# Designing a minibinder against the antitoxin SocA-like Panacea domain-containing protein

Target sequence: MLQYTPETDVFFSDKKILVNHILSKIEINSSIRVLKVLYLLYAYYGATYGSLKYDDDEFEKYPSRLFDADFEAWQYGPVDCEVWSDYKYDKFEKKEFLGNTSQEKDVILFINDLITQMNEVNDFGLVERTHQDTSWSNVYRVGEKHIKMDNDKIVEEYIEKYVGA

Starting binder sequence: MEVDSELLKFLLSAFNDAKEFAKDANKYDKDNGDSLEYKRKFVREFFKEFKKESKYADREERRRVIKLMIILDLALYAFVDADKFLEQ

Here is the predicted structure of the unmutated complex.
């Protein structure tokens, strides 16, 4: 896929809320860390909550994606372009998201636990983790800018790795 | 269907062992990148079994297993040496 396609079935309709929450939980504030944590959470959520649906799933509805992502393949891993720009221009703040429903609180606990573990990983470790993704490595080319990633391939790869066929 | 909680106990035990193994191996890994690849292979074999065993678990138990697998996988990268990364 060569073009950004908006995602509408999303947990965070405003991805700034998620980035502000990430800022409230990370121990080191860097653009690399914010961007890699954002990507990894998108992929982990898609596989864990967005994909585990049963035929009688009317009581436990989770959006299929964490947010409306526009990922590009950069040298240091996947980057959401809007978030990169907004971070550069200081448009975020530390602000925790607490959630209102039991489903929202479950997802927030999942997010918080994963950020806690990612705080044990330095920025270059996070980049190396994202370089293992074929959804990045199959499209990244040295010296080329604005290479779009396929968000469905990202989630499919994480389903294969952690969930299975 | 009810998932056997013994699987989660085994996963937590394997996770703790893998963290200690990674610390010891990373002490020697500053001179050799090959042991990180061996650690990744080891964890992937566990993932195959846990995916198979959790396949029929209820959704909440599957999510707990998936989260533990993610956490174990991330722990392998906690000790990536910046010099080795910059050479990639």
């Amino acid at each position: 896929m060569l073009q950004y396609t908006p995602e509408t079935d999303v947990f965070f309709s405003d991805k700034k809320i998620l980035v502000n929450h990430i800022l409230s939980k990370i121990e080191i504030n860097s653009s690399i860390r914010v961007l890699k944590v954002l990507y990894l959470l998108y992929a982990y959520y898609g596989a864990t909550y967005g994909s585990l649906k049963y035929d009688d799933d009317e009581f436990e509805k989770y959006p299929s994606r964490l947010f409306d992502a526009d990922f590009e393949a950069w040298q240091y891993g996947p980057v959401d372009c809007e978030v990169w720009s907004d971070y550069k221009y200081d448009k975020f703040e530390k602000k925790e998201f607490l959630g209102n429903t039991s489903q929202e609180k479950d997802v927030i606990l999942f997010i918080n636990d994963l950020i806690t573990q990612m705080n044990e990983v330095n920025d270059f470790g996070l980049v190396e983790r994202t370089h293992q993704d074929t959804s990045w490595s199959n499209v990244y080319r040295v010296g080329e800018k604005h290479i779009k990633m396929d968000n469905d391939k990202i989630v499919e790869e994480y389903i294969e790795k952690y969930v299975g066929a | 269907m009810e998932v056997d909680s013994e699987l989660l106990k085994f996963l937590l035990s394997a996770f703790n062992d893998a963290k200690e193994f990674a610390k010891d191996a990373n002490k020697y890994d500053k001179d050799n990148g090959d042991s990180l690849e061996y650690k990744r292979k080891f964890v992937r074999e566990f993932f195959k079994e846990f995916k198979k065993e959790s396949k029929y678990a209820d959704r909440e138990e599957r999510r707990r297993v998936i989260k533990l697998m993610i956490i174990l996988d991330l722990a392998l990268y906690a000790f990536v040496d910046a010099d080795k990364f910059l050479e990639q």

All structures and binding effects described here are computed predictions, not experimental measurements.

## Arginine in place of Gly33, isoleucine in place of Phe47

Problem: In binder helix 2, Gly33 has no lasting target contact, while Phe47 rests against target Tyr162. Would dropping this variant mean missing a better binder?

Solution: Yes, predicted binding is far better, and this becomes the parent sequence. Ile47 loses the tyrosine contact, but Arg33 forms a salt bridge with target Glu128, and binder Lys19 and Lys23 pair with target Glu120. Charge pairing probably helps, though neither substitution is tested alone.

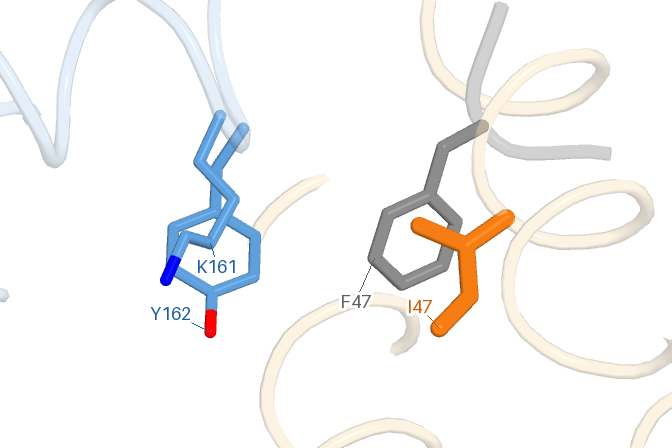
Isoleucine (orange) in place of Phe47 (gray), with target Lys161 and Tyr162 (blue). Only one of the repeated predictions is pictured each time, with dashes for its possible hydrogen bonds; the discussion ignores those that don't recur across predictions.

## Threonine in place of Leu7, alanine in place of Ser54

Problem: Binder Leu7 (helix 1) and Ser54 (helix 2) have no regular target partners. True or false: these substitutions cost some binding.

Solution: True, predicted binding falls, and the parent sequence stays. Neither new residue engages the target, and the contacts do not explain the loss.

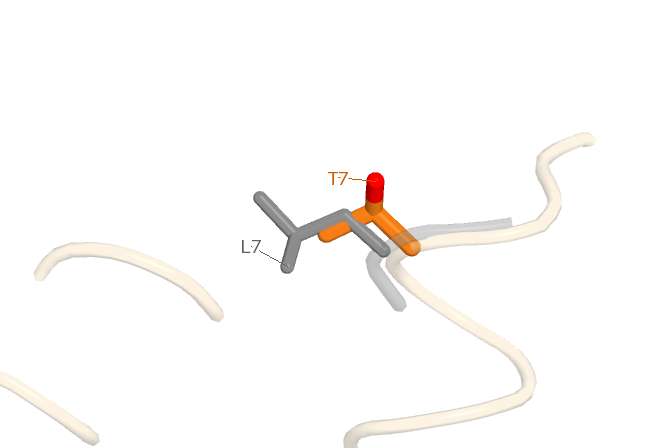
Threonine in place of Leu7, with no target residue close enough to draw.

## Phenylalanine in place of Arg62, asparagine in place of Asp73, lysine in place of Leu86

Problem: In binder helix 3, Arg62 touches target Leu52 and hydrogen-bonds to the Val163 backbone, while Asp73 salt-bridges target Arg129 and hydrogen-bonds to Tyr162. Binder Leu86 (helix 4) lacks a stable contact. Is this variant likely to hurt the interaction?

Solution: Yes, it is predicted to, and is set aside. Phe62 lies against target Leu52 and Val163 without the hydrogen bond. Asn73 hydrogen-bonds to both former partners but loses the salt bridge. Weaker polar anchoring may be responsible.

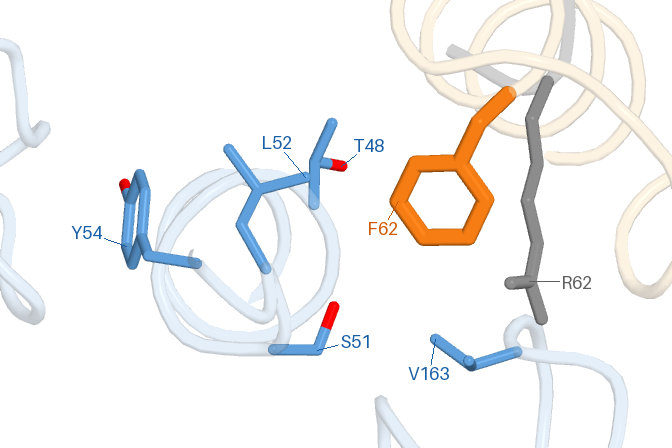
Phenylalanine in place of Arg62, near target Leu52, Tyr54 and Val163.

## Phenylalanine in place of Arg62, lysine in place of Leu86

Problem: Binder Asp73 now stays, while Arg62, the partner of target Leu52 and Val163, changes alongside the unengaged Leu86. Does the binder hold on any differently?

Solution: Yes, its modelled hold is far weaker than that of the parent sequence, which stays. Phe62 again packs without hydrogen bonding. Since the preceding variant suffers less, Asn73 seems to soften the loss, for unclear reasons.

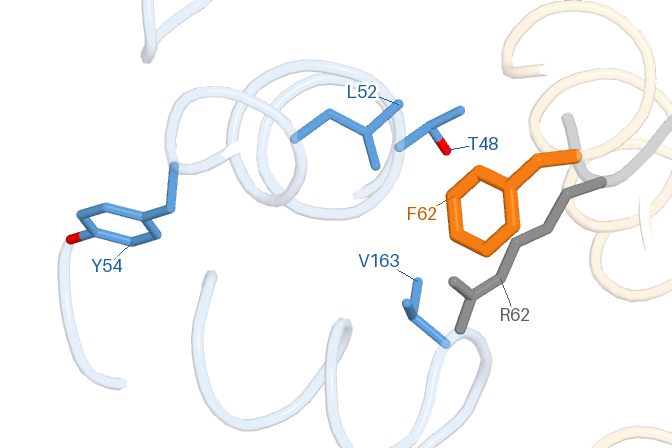
Phenylalanine in place of Arg62, with target Thr48, Leu52, Tyr54 and Val163.

## Phenylalanine in place of Arg62, glutamate in place of Ala82

Problem: Binder Arg62 contacts target Leu52 and Val163, and binder Ala82 (helix 4) touches target Phe124. Would skipping this variant forfeit a better binder?

Solution: No, drop it; predicted binding declines. Glu82 keeps the Phe124 contact. Phe62 additionally reaches target Tyr54, but aromatic packing apparently cannot replace what arginine offers.

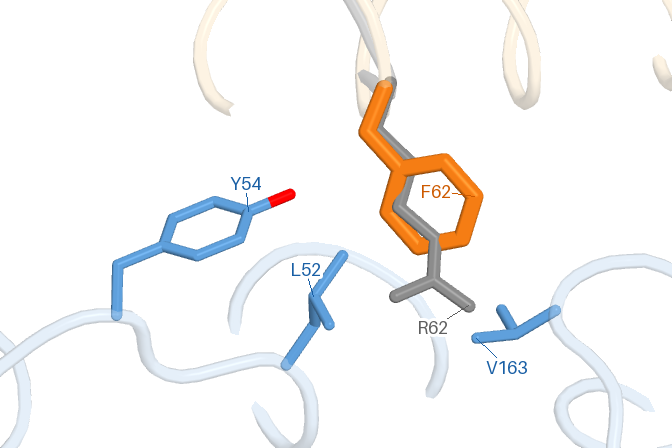
Phenylalanine in place of Arg62, beside target Leu52, Tyr54 and Val163.

## Tryptophan in place of Asp58, isoleucine in place of Met69

Problem: Asp58, in a binder loop, grazes target Tyr54, and binder Met69 (helix 3) leans on target Tyr162. True or false: this variant gives up binding.

Solution: True, computed binding weakens, so neither substitution is kept. Trp58 finds no steady partner, and Ile69 only brushes Tyr162. The shorter, branched isoleucine may lack methionine's reach.

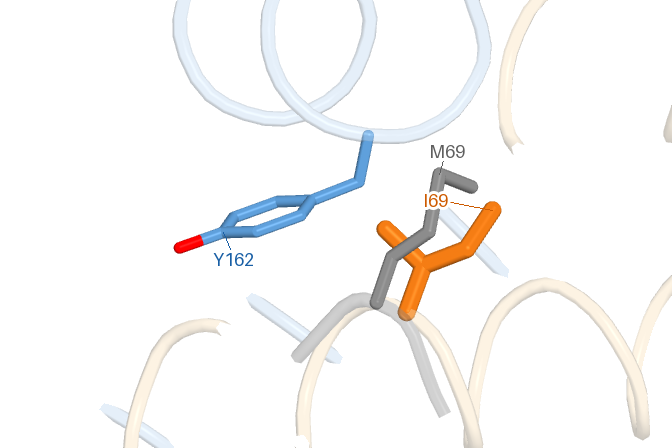
Isoleucine in place of Met69, with target Tyr162.

## Proline in place of Arg44, asparagine in place of Arg59

Problem: Binder Arg44 (helix 2) skims target Gln132. Binder Arg59 (helix 3) lies against target Tyr54 and salt-bridges the target's Asp56 and Glu60. Are these substitutions likely to do harm?

Solution: Yes, the predicted harm is large, and both are discarded. Pro44 has no lasting contact, and Asn59 touches only target Leu52. Lost charge pairing and proline's tendency to disrupt helices could both contribute.

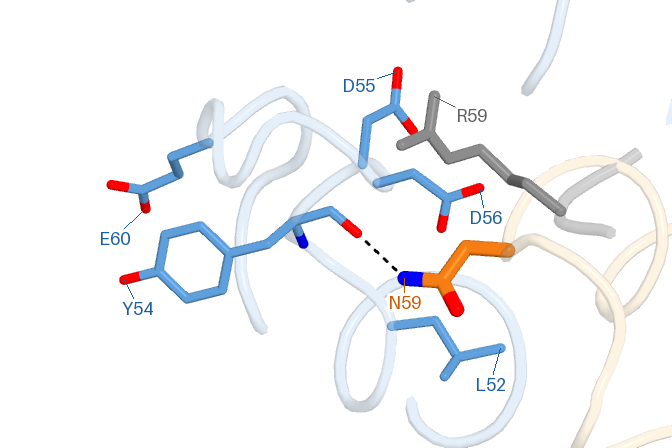
Asparagine in place of Arg59, near target Leu52, Tyr54, Asp56 and Glu60.

## Valine in place of Arg62, methionine in place of Arg63

Problem: In binder helix 3, Arg62 meets target Leu52 and Val163, and its neighbor Arg63 meets target Tyr49. Does swapping both change the binder's grip?

Solution: Yes, the predicted grip loosens, and the parent sequence stands. Val62 touches target Tyr54 instead, while Met63 spreads over target Thr48, Tyr49 and Phe110. Added nonpolar contact seemingly fails to compensate for losing the arginines.

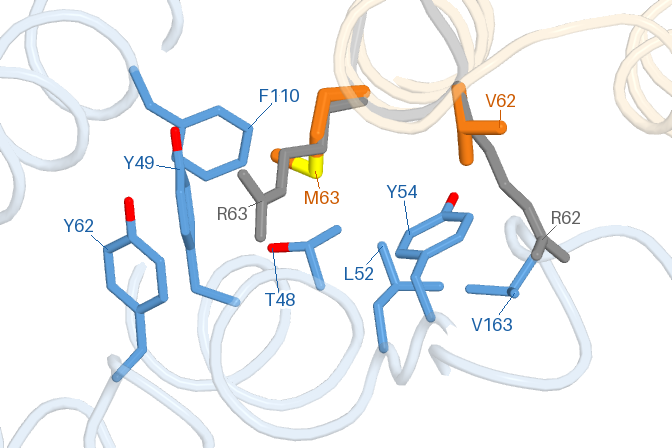
Valine in place of Arg62 and methionine in place of Arg63, with target Thr48, Tyr49, Tyr54 and Phe110.

## Methionine in place of Arg40, alanine in place of Leu74, asparagine in place of Tyr77

Problem: Binder Arg40 (helix 2) salt-bridges target Glu128. In binder helix 3, Leu74 touches target Met118, and Tyr77 covers target Gly125, Glu128, Arg129 and Gln132. Would omitting this variant mean overlooking a better binder?

Solution: No, drop it; predicted binding is far worse. The binder cannot be placed reliably, so its new contacts are unknown. Shrinking two large side chains while removing a charge plausibly undermines the interface.

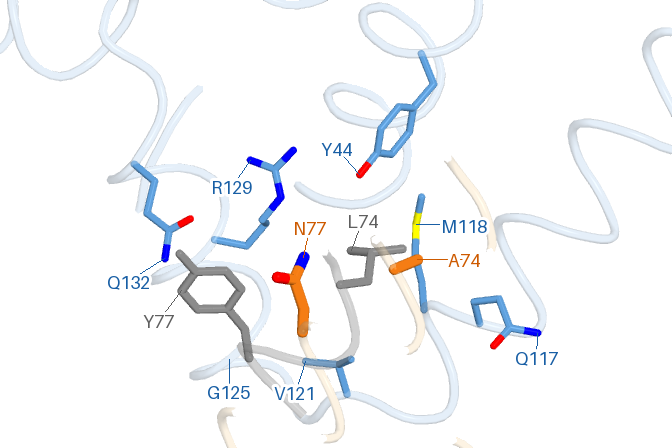
Alanine in place of Leu74 and asparagine in place of Tyr77, with target Met118, Gly125, Arg129 and Gln132.

## Methionine in place of Arg59, alanine in place of Leu74, glutamine in place of Glu87

Problem: Binder Arg59 engages target Tyr54, Asp56 and Glu60, and binder Leu74 meets target Met118. Glu87, in binder helix 4, has no regular partner. True or false: this variant sacrifices binding.

Solution: True, computed binding drops sharply, and the variant is rejected. Again, no trustworthy bound arrangement emerges. Both variants with Ala74 share this fate, suggesting that leucine's bulk matters, although the substitution is never isolated.

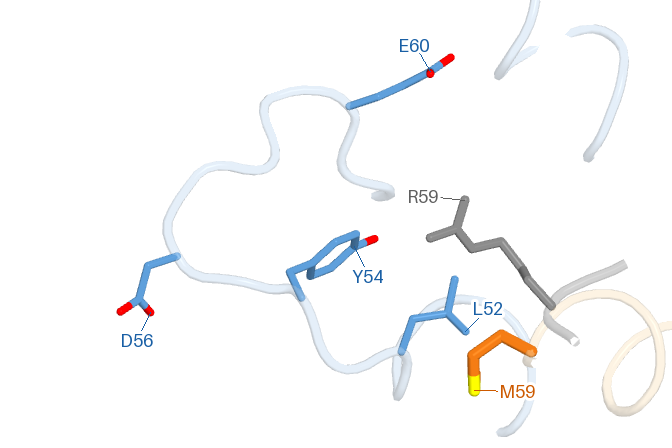
Methionine in place of Arg59, with target Leu52, Tyr54, Asp56 and Glu60.

## Methionine in place of Arg44, tyrosine in place of Arg62, histidine in place of Phe79

Problem: Binder Arg44 and loop residue Phe79 lightly touch target Gln132 and Asn122, respectively, while binder Arg62 contacts target Leu52 and Val163. Is the interaction likely to suffer?

Solution: Yes, severely in the prediction, so the parent sequence remains. Tyr62 preserves the packing and backbone hydrogen bond, His79 still grazes Asn122, and Met44 disengages. Elsewhere, binder Arg40 loses its bridge to target Glu128, and binder Glu60 approaches target Asp106, so poorer charge matching may contribute.

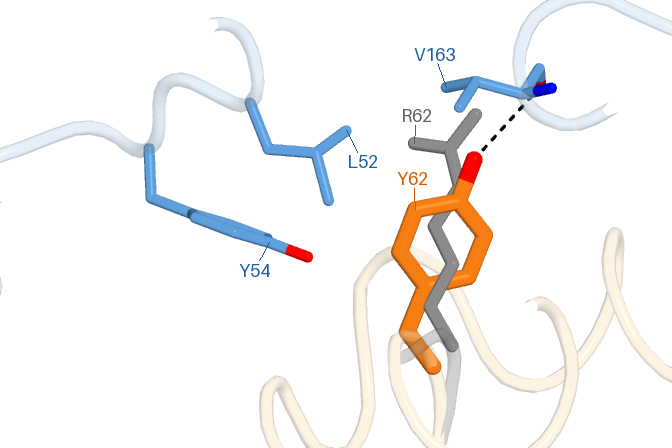
Tyrosine in place of Arg62, near target Leu52, Tyr54 and Val163.

## Aspartate in place of Glu37, arginine in place of Lys51, lysine in place of Arg62

Problem: In binder helix 2, Glu37 sits near the like-charged target Glu128, while Lys51 hydrogen-bonds to the target's Glu160 backbone and touches its Tyr162 and Val163. Binder Arg62 contacts target Leu52 and Val163. Do these substitutions alter the hold?

Solution: Yes, the modelled hold weakens, and none is kept. Asp37 leaves Glu128 and Arg51 adds a hydrogen bond to the target's Lys161 backbone, but Lys62 loses steady contact. Positive charge alone appears insufficient at position 62.

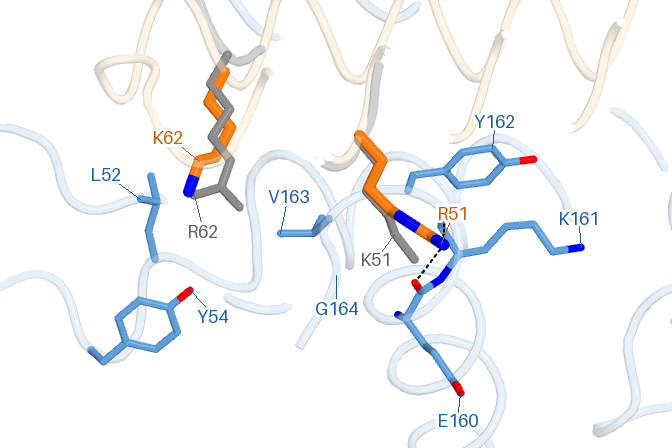
Arginine in place of Lys51 and lysine in place of Arg62, with target Leu52, Glu160, Lys161 and Val163.

## Glutamate in place of Tyr28, glutamate in place of Ala82, valine in place of Phe85

Problem: Binder Tyr28 (helix 1) has no persistent contact. In binder helix 4, Ala82 touches target Phe124, and Phe85 spans target Tyr76, Phe124, Val127, Glu128 and His131. Would dropping this variant mean missing a better binder?

Solution: Yes, keep it; predicted binding improves, making it the parent sequence. Glu82 hydrogen-bonds to target Tyr76, Val85 retains target Tyr76, Val127 and Glu128, and Glu28 stays unengaged. Binder Leu86 now reaches target Gln75 and Tyr76. The smaller valine may let helix 4 settle differently, but no single substitution can be credited.

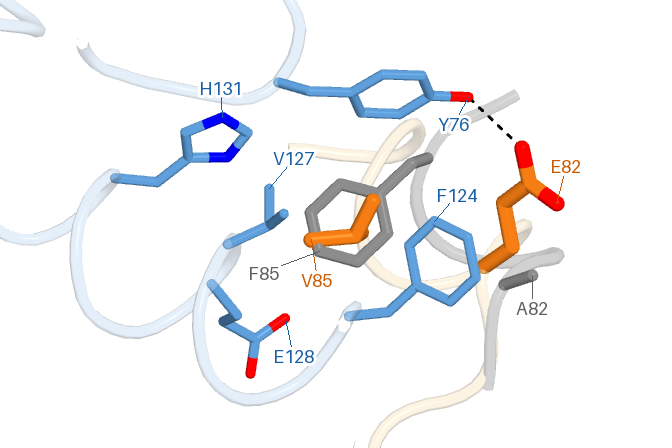
Glutamate in place of Ala82 and valine in place of Phe85, with target Tyr76, Phe124 and Val127.

## Lysine in place of Arg59, lysine in place of Glu60

Problem: In binder helix 3, Arg59 now touches only target Tyr54, and the binder's Glu60 has no steady partner. True or false: these substitutions cost binding.

Solution: False; predicted binding is about the same, and the parent sequence is retained. Lys59 still rests on Tyr54 and Lys60 is unengaged, suggesting that either long, positive side chain can serve at position 59.

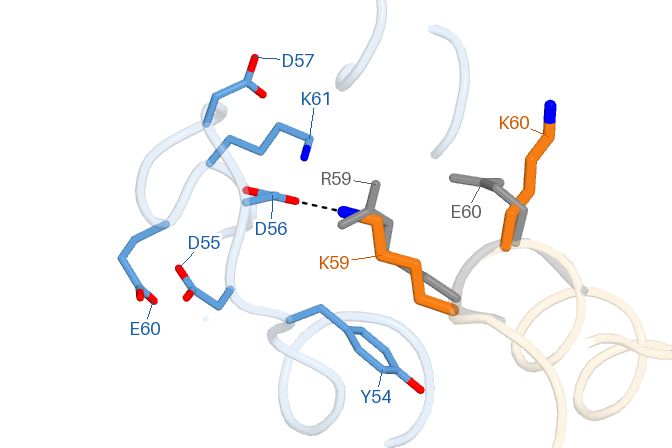
Lysines in place of binder Arg59 and Glu60, near target Tyr54, Asp56 and Glu60.

## Arginine in place of Ala78, leucine in place of Phe79

Problem: In a binder loop, Ala78 shares a backbone hydrogen bond with target Asn122, and Phe79 presses against that same residue. Is this variant likely to hurt binding?

Solution: Yes, a loss is predicted, and it is not adopted. Arg78 keeps the backbone bond, but Leu79 hardly reaches Asn122, so reduced packing may contribute.

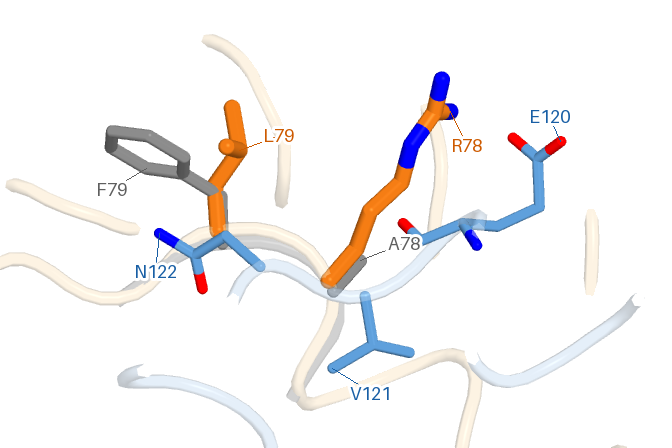
Arginine in place of Ala78 and leucine in place of Phe79, with target Glu120, Val121 and Asn122.

## What this target wants from a binder

The best design, predicted to bind far better than the start, carries forward Glu28, Arg33, Ile47, Glu82 and Val85.

Final binder sequence: MEVDSELLKFLLSAFNDAKEFAKDANKEDKDNRDSLEYKRKFVREFIKEFKKESKYADREERRRVIKLMIILDLALYAFVDEDKVLEQ

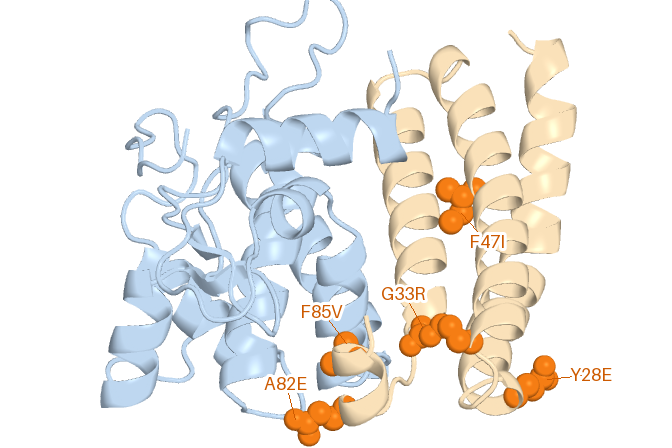
The final complex, with the target pale blue, the binder pale orange and side chains that differ from the start as orange spheres.

The predictions favor a binder whose helix 3 supplies bulky packing groups: Met69 and Ile70 against target Tyr162, Leu74 against target Met118, and Tyr77 over target Gly125 and Arg129. Arginine suits binder position 62, where it combines reach, charge and a hydrogen bond to the target backbone.

Around this core, the predictions favor positive residues facing target acids, with Lys19 and Lys23 at target Glu120, and Arg33 and Arg40 at target Glu128. Binder position 59 appears to accept arginine or lysine. The favored design also holds target Asn122 with its loop backbone and Phe79, and meets target Tyr76 with Glu82, Val85 and Leu86.

The predictions argue against replacing binder Arg62, shrinking Leu74 or Tyr77, removing the charge at position 59, or putting proline in helix 2. Each caution is an inference from variants carrying several substitutions.